Student: This nanobody is modelled against an archaeal DUF559 domain-containing protein.

Target: MSWPNHLTKLSNESYKHFVAKAILFWILRDMKHDVSSEWKVPNGYVDLCDKTTRTLYEIEFHVSKSYRNRKIEQYRMPGYEIIIVDCTRLPSNVEEIRKYLEQFVVPD

Starting design: QVQLQESGGGLVQAGGSLRLSCAASGSVSSIFAMGWYRQAPGKQRELLASIHRDGYTNYADSVKDRFTISRDNAKNTVYLQINSLKPEDTAVYYCNSLQLVNGIVTPDYWGQGTQVTVSS

The predicted pose of the binder on its target:
Amino acid sequence: MSWPNHLTKLSNESYKHFVAKAILFWILRDMKHDVSSEWKVPNGYVDLCDKTTRTLYEIEFHVSKSYRNRKIEQYRMPGYEIIIVDCTRLPSNVEEIRKYLEQFVVPD
Amino acid sequence: QVQLQESGGGLVQAGGSLRLSCAASGSVSSIFAMGWYRQAPGKQRELLASIHRDGYTNYADSVKDRFTISRDNAKNTVYLQINSLKPEDTAVYYCNSLQLVNGIVTPDYWGQGTQVTVSS
């Protein structure tokens, strides 16, 4: 179950994935967006749902073309856009991570 | 799908300026955002600036006062004005494009790079 404006770490989630998710979550919260983690979509759960911009964010450290196509179908939700946040080249410095993730953000 | 071609690099004296260009061709209607990166020998590629399709811009703190990203939509070209250049700005500068295709944004598209060399 997802709670409004709460961040959830799953037990099987790597800390690297969680750090990226947490930084992206707080980028969106600092913009005053309503954000939920582990948001239910018809065929699964997405890492973050920005309800203000109707945007779903999925953080991935292994991104292939076939994987992207599966994610489109898995996460298709009327009225929402899906953004695969490609973290295969995520920087190791926290401030650089923040700037990298800001590229994917849909602003108001 | 989209091809990116950087230009405008070269040799410049410290304190000087260059204007880098990144021309996009092909599936340009899918562009979500474009950005500039650089990579010096032995260093990680670093994000310098980005511009979203809606005009929002973002800058690395290290270059915020000296670099300006801009876009000419008619030419599908993004520019990076780089001022007050220092020897430590010497690097290969890369253009990158984030594409929105079938509801997915991916950063799969890179240019070949343009060399900027700053002499003292």

How does it sit?

Tutor: All structures and outcomes here are computed, not measured. Numbering runs sequentially along each chain, without an antibody scheme. The binder's CDR3 follows a target strand, with Gly103 making a backbone hydrogen bond to target Ile82, while binder Asp108 forms a salt bridge with target Arg68. Binder Phe32, His52 and Leu98 gather around the target's Gln103 and Phe104, at the end of a helix.

Student: What does the mutation N102W do?

Tutor: The modelled interface deteriorates. Binder Asn102, in CDR3, only grazes target Ile72 and Arg76, yet tryptophan leaves no reliable pose. The loop may lack room for so large a ring.

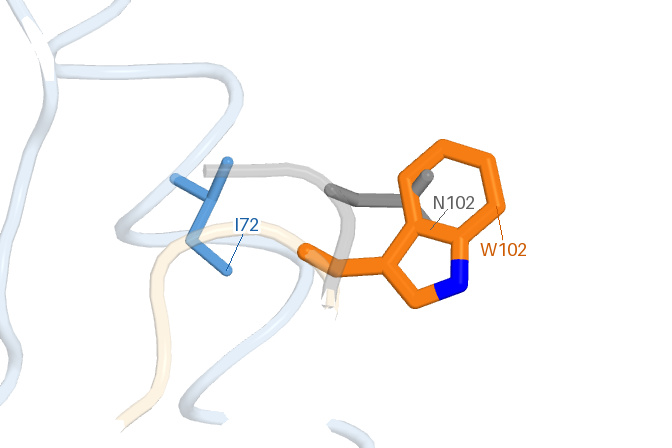
N102W beside target Ile72, with the old side chain gray, the new one orange and the target blue. Dashes in these pictures mark polar contacts in a single prediction; the text follows the consensus of the predictions, so the two can differ.

Student: And Q99N?

Tutor: The modelled interface holds about level, so the start remains the baseline. Neither amide at this CDR3 position touches the target steadily. Binder Pro107 loses target Asp86 and binder Asp108 loses its salt bridge, without evident cost.

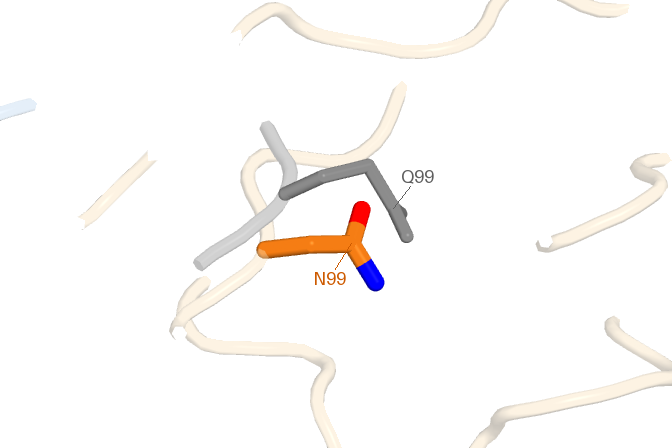
Q99N, with no target residue near enough to draw.

Student: What about F32W+D54Y+G103N?

Tutor: The modelled interface improves, and this becomes the baseline. In CDR1, Trp32 keeps target Val106, trades target Phe104 for Ile83, and hydrogen-bonds to the backbone of target Gln103, which a phenylalanine ring cannot do. In CDR2, Tyr54 rests against target Pro107, which aspartate only brushed. These gains seem to outweigh the hydrogen bonds lost at binder positions 52 and 103, though no mutation is isolated.

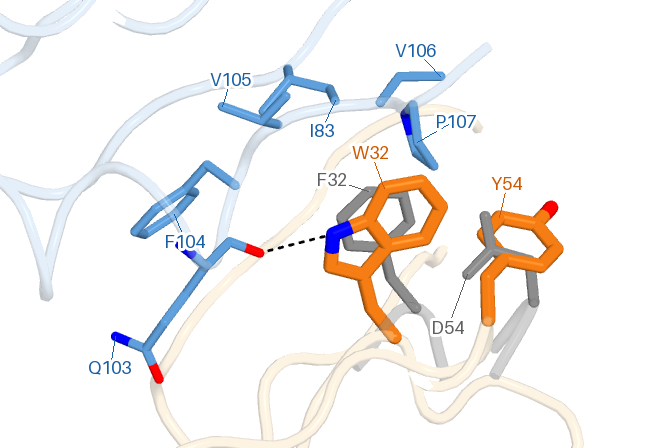
F32W+D54Y with target Ile83 and Gln103 through Pro107.

Student: How does S50N+Y56K fare?

Tutor: This CDR2 pair makes the modelled interface deteriorate. Asn50 touches target Gln103 as serine did, but Lys56 scarcely reaches target Pro107, where tyrosine lay snugly. Losing that ring may matter. Binder Asn58 also leaves target Glu102, although binder Tyr37 gains a hydrogen bond to target Gln103.

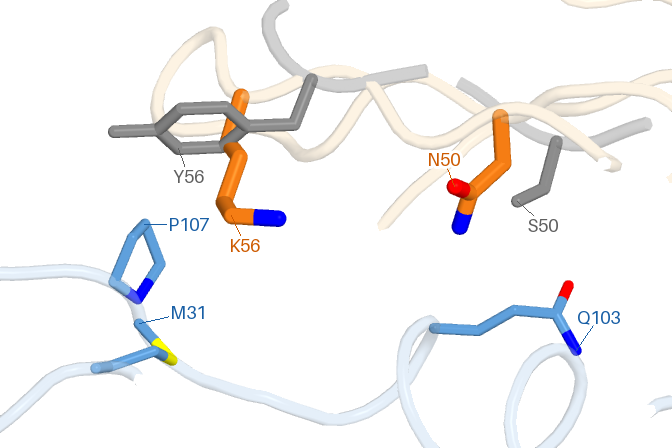
S50N+Y56K with target Met31, Gln103 and Pro107.

Student: And V101E?

Tutor: The modelled interface changes little, and the baseline stays. Neither valine nor glutamate at this CDR3 position has a steady target partner, which may be why the charge is tolerated.

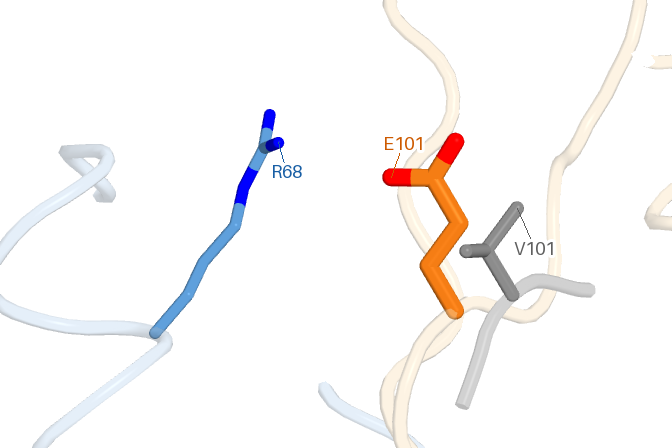
V101E with target Arg68.

Student: What happens with S50A+N103D?

Tutor: The modelled interface deteriorates, and the pose becomes uncertain. Binder Ser50 loses its hydroxyl beside target Gln103. Binder Asn103, which skims target Glu81, Ile82 and Ile83, becomes acidic. This trial cannot separate the two effects.

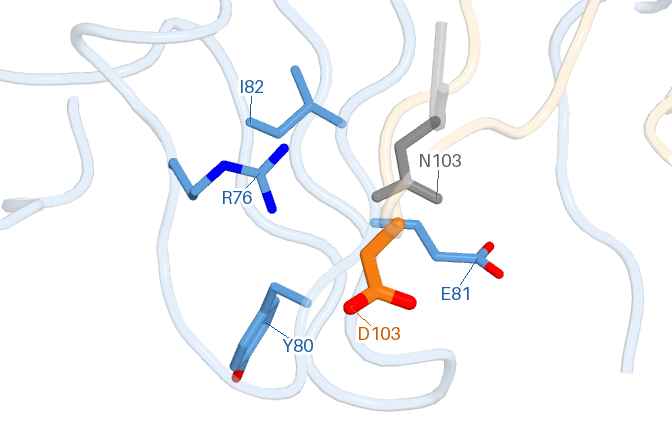
N103D with target Arg76, Tyr80, Glu81 and Ile82.

Student: What about H52F+Y59D+D108V?

Tutor: The modelled interface deteriorates sharply, with no dependable pose. Binder His52 hydrogen-bonds to the backbone of target Val105, and binder Asp108 pairs with target Arg68; nonpolar side chains can do neither. Binder Tyr59, in CDR2, only brushes target Lys99.

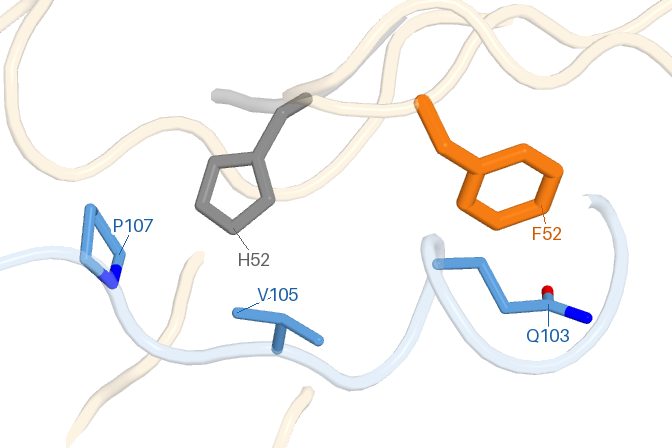
H52F with target Gln103, Val105 and Pro107.

Student: And W32F+Y56W+L98N?

Tutor: There is a large deterioration in the modelled interface, and no trustworthy placement. Binder position 32 loses its ring's hydrogen-bond donor, position 56 grows beside target Pro107, and position 98 turns polar where leucine lay against target Gln103 and Phe104. Any of these could contribute.

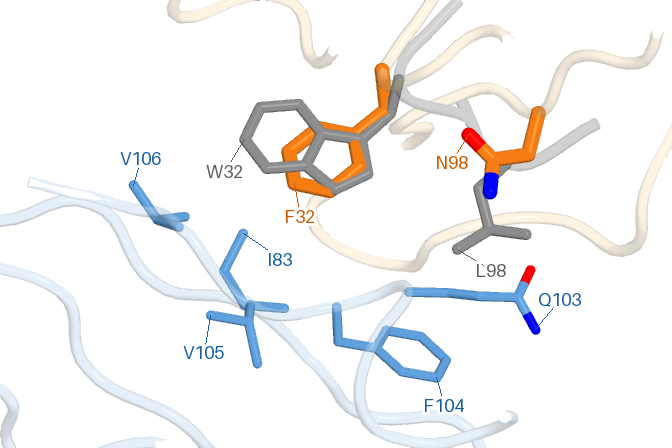
W32F+L98N with target Ile83 and Gln103 through Val106.

Student: What does Y59D do alone?

Tutor: The modelled interface is about the same, so the mutation is not kept. Binder Asp59 hydrogen-bonds to target Lys99 through its own backbone, which needs no particular side chain. This suggests that H52F, D108V or both drove the earlier loss.

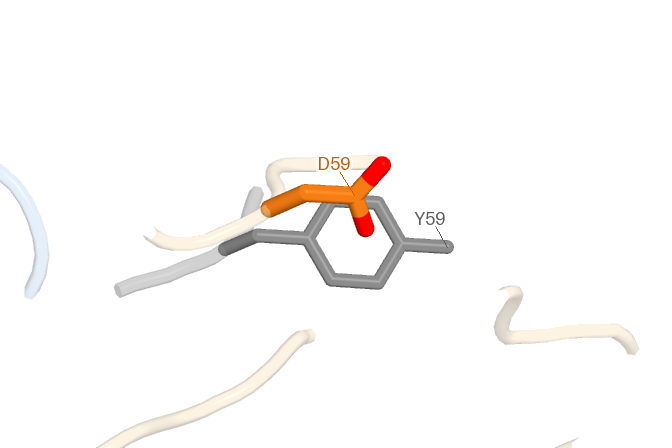
Y59D, with no target residue within drawing range.

Student: How about S50T+L98V?

Tutor: The modelled interface deteriorates greatly, leaving no credible pose. Both binder positions touch target Gln103, and both new side chains branch next to the backbone. Threonine may crowd the site, while valine may fall short of target Phe104.

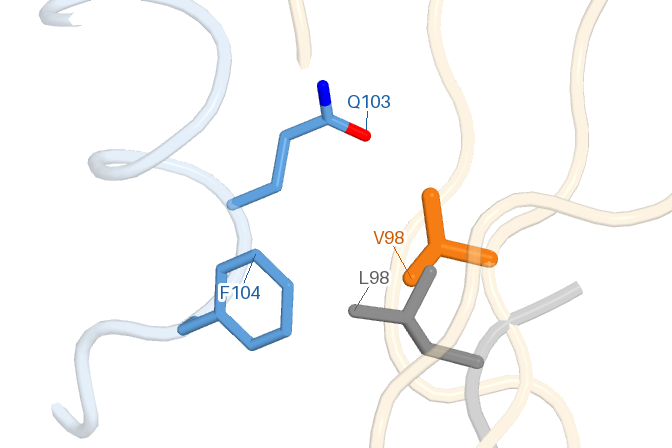
L98V with target Gln103 and Phe104.

Student: And S50V+L98V?

Tutor: Again the modelled interface deteriorates severely and the pose is unresolved. The shared shortening of binder Leu98 is a natural suspect, but both trials also replace binder Ser50, so neither position can be singled out.

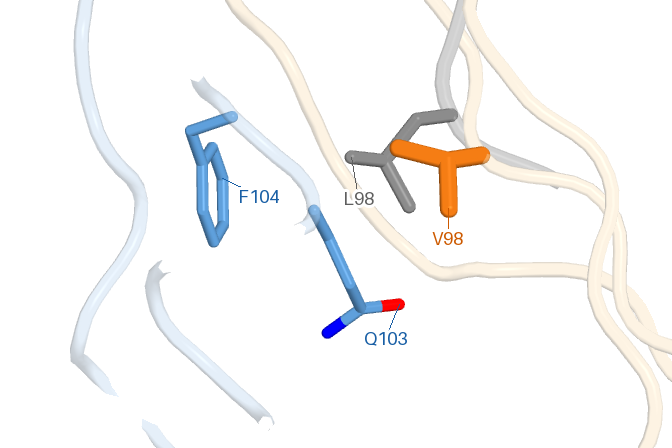
L98V beside target Gln103 and Phe104.

Student: What comes of I104L+T106S?

Tutor: The modelled interface improves greatly, giving a new baseline. Binder Leu104 keeps target Ile84 and exchanges Ile72 for the target's Val63, Arg68 and Asp86. Binder Ser106 hydrogen-bonds to target Asp86, whereas threonine merely grazed Arg68. Binder Asn103 also gains hydrogen bonds to the backbones of target Ile82 and Ile84. Together, the mutations appear to let CDR3 settle along the strand.

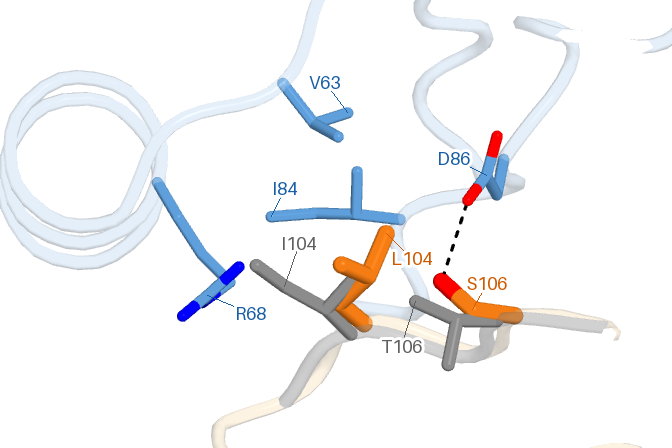
I104L+T106S with target Val63, Arg68, Ile84 and Asp86, the old binder laid onto the new pose.

Student: What does N103D do on this baseline?

Tutor: It improves the modelled interface and is carried forward. Binder Asp103 retains the backbone pairing with target Ile84 and adds a salt bridge to target Lys71, which neutral asparagine cannot form. Binder Asn102 gains hydrogen bonds to the backbones of target Arg68 and Asn69. The earlier deterioration with this mutation may reflect the accompanying S50A or the different CDR3.

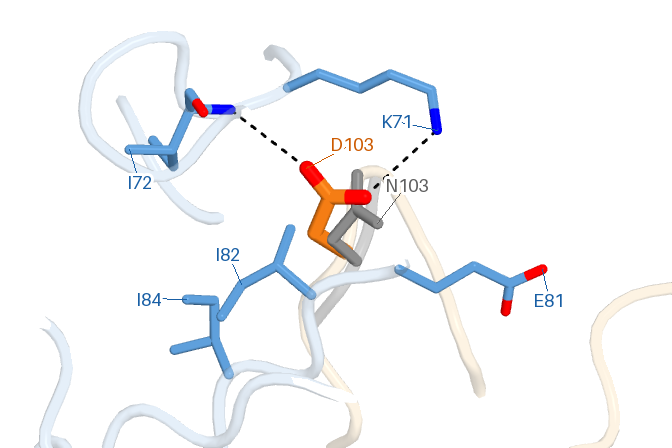
N103D with target Lys71, Ile72, Glu81, Ile82 and Ile84.

Student: And W32Q+H52I+D108W?

Tutor: The modelled interface deteriorates steeply, with no reliable pose. The binder gives up a ring against target Ile83, Phe104 and Val106, a polar partner for the backbone of target Val105, and the charge facing target Arg68. Each loss is plausibly costly.

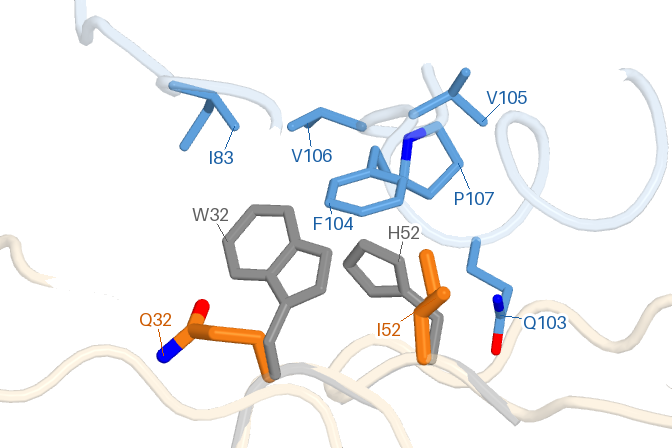
W32Q+H52I laid onto the earlier design's pose, with target Ile83 and Gln103 through Pro107.

Student: What about H52N+L104V?

Tutor: With this pair the modelled interface improves, and both join the baseline. Binder Asn52 hydrogen-bonds to the backbones of target Gln103 and Val105, where histidine reached only Val105; a compact amide may fit better. Binder Val104 gives up target Asp86 but keeps the target's Val63, Tyr67, Arg68 and Ile84. Elsewhere, the backbone of framework Leu47 gains hydrogen bonds to target Glu96 and Lys99, while CDR3 sheds some contacts. The credit cannot be divided.

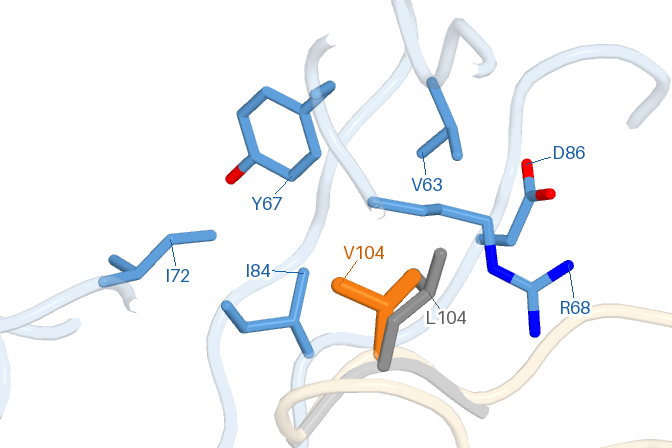
L104V with target Val63, Tyr67, Arg68, Ile72, Ile84 and Asp86.

Student: How does A33V+N52Y+N102D fare?

Tutor: The modelled interface deteriorates heavily, and the placement is uncertain. Binder Ala33 grows beside target Gln103, and a bulky ring replaces the amide of binder Asn52. Binder Asn102 hydrogen-bonds to the backbone of target Arg68, and aspartate lacks its side-chain donor. Crowding, lost hydrogen bonds or both could be responsible.

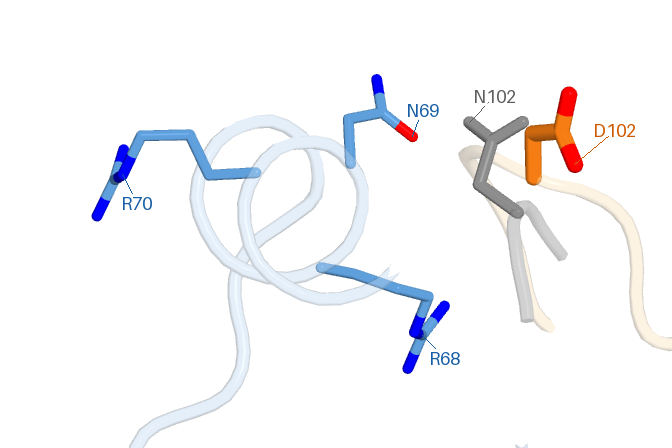
N102D with target Arg68, Asn69 and Arg70.

Student: And P107A?

Tutor: The modelled interface deteriorates. Binder Pro107 sits against target Asp86, whereas alanine only skims target Arg89 and Tyr100. Binder Asp108 gains a salt bridge to Arg89, but binder Leu47, Tyr56 and Tyr59 lose hydrogen bonds. Proline's rigidity may help position the wider interface.

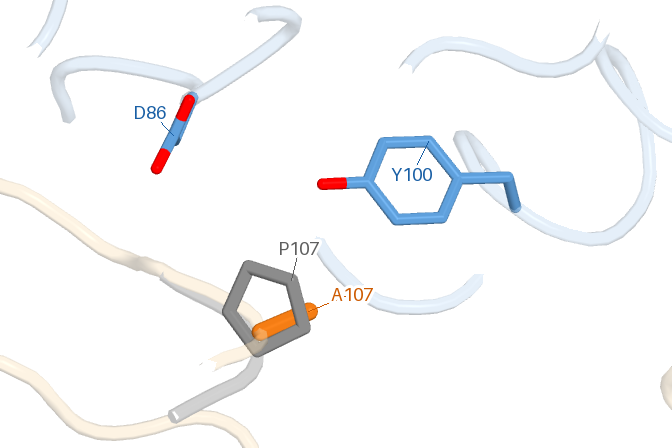
P107A with target Asp86 and Tyr100.

Student: Which design is best overall?

Tutor: The baseline reached with H52N+L104V. Relative to the start it carries F32W+H52N+D54Y+G103D+I104V+T106S, and its modelled interface is greatly improved and confidently predicted.

Final design: QVQLQESGGGLVQAGGSLRLSCAASGSVSSIWAMGWYRQAPGKQRELLASINRYGYTNYADSVKDRFTISRDNAKNTVYLQINSLKPEDTAVYYCNSLQLVNDVVSPDYWGQGTQVTVSS

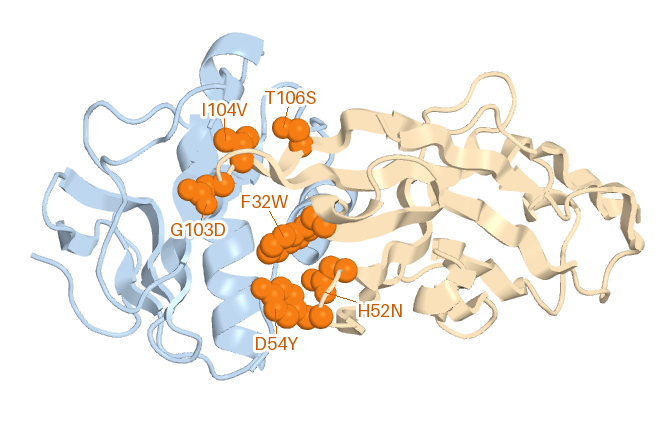
The final complex, with the target pale blue, the binder pale orange and side chains that differ from the start as orange spheres.

Student: So what does this target want from a binder?

Tutor: Around the target's Gln103 through Pro107, the predictions favor aromatic rings at binder positions 32, 54 and 56, a compact hydrogen-bonding side chain at 52, and retention of Ser50 and Leu98.

Along the target strand from Ile82 to Asp86, they favor a CDR3 that pairs backbone to backbone, with valine or leucine at 104, serine at 106 and proline at 107. They also favor acids at binder 103 and 108 facing basic target residues, which in the final model are Arg76 (rather than the earlier Lys71) and Arg68.

They disfavor tryptophan at binder 102 and alanine at 107. Combinations that replace Ser50 or Leu98, put nonpolar or bulky groups at 52, or remove the charge at 108 are also best avoided, though those trials do not isolate individual mutations.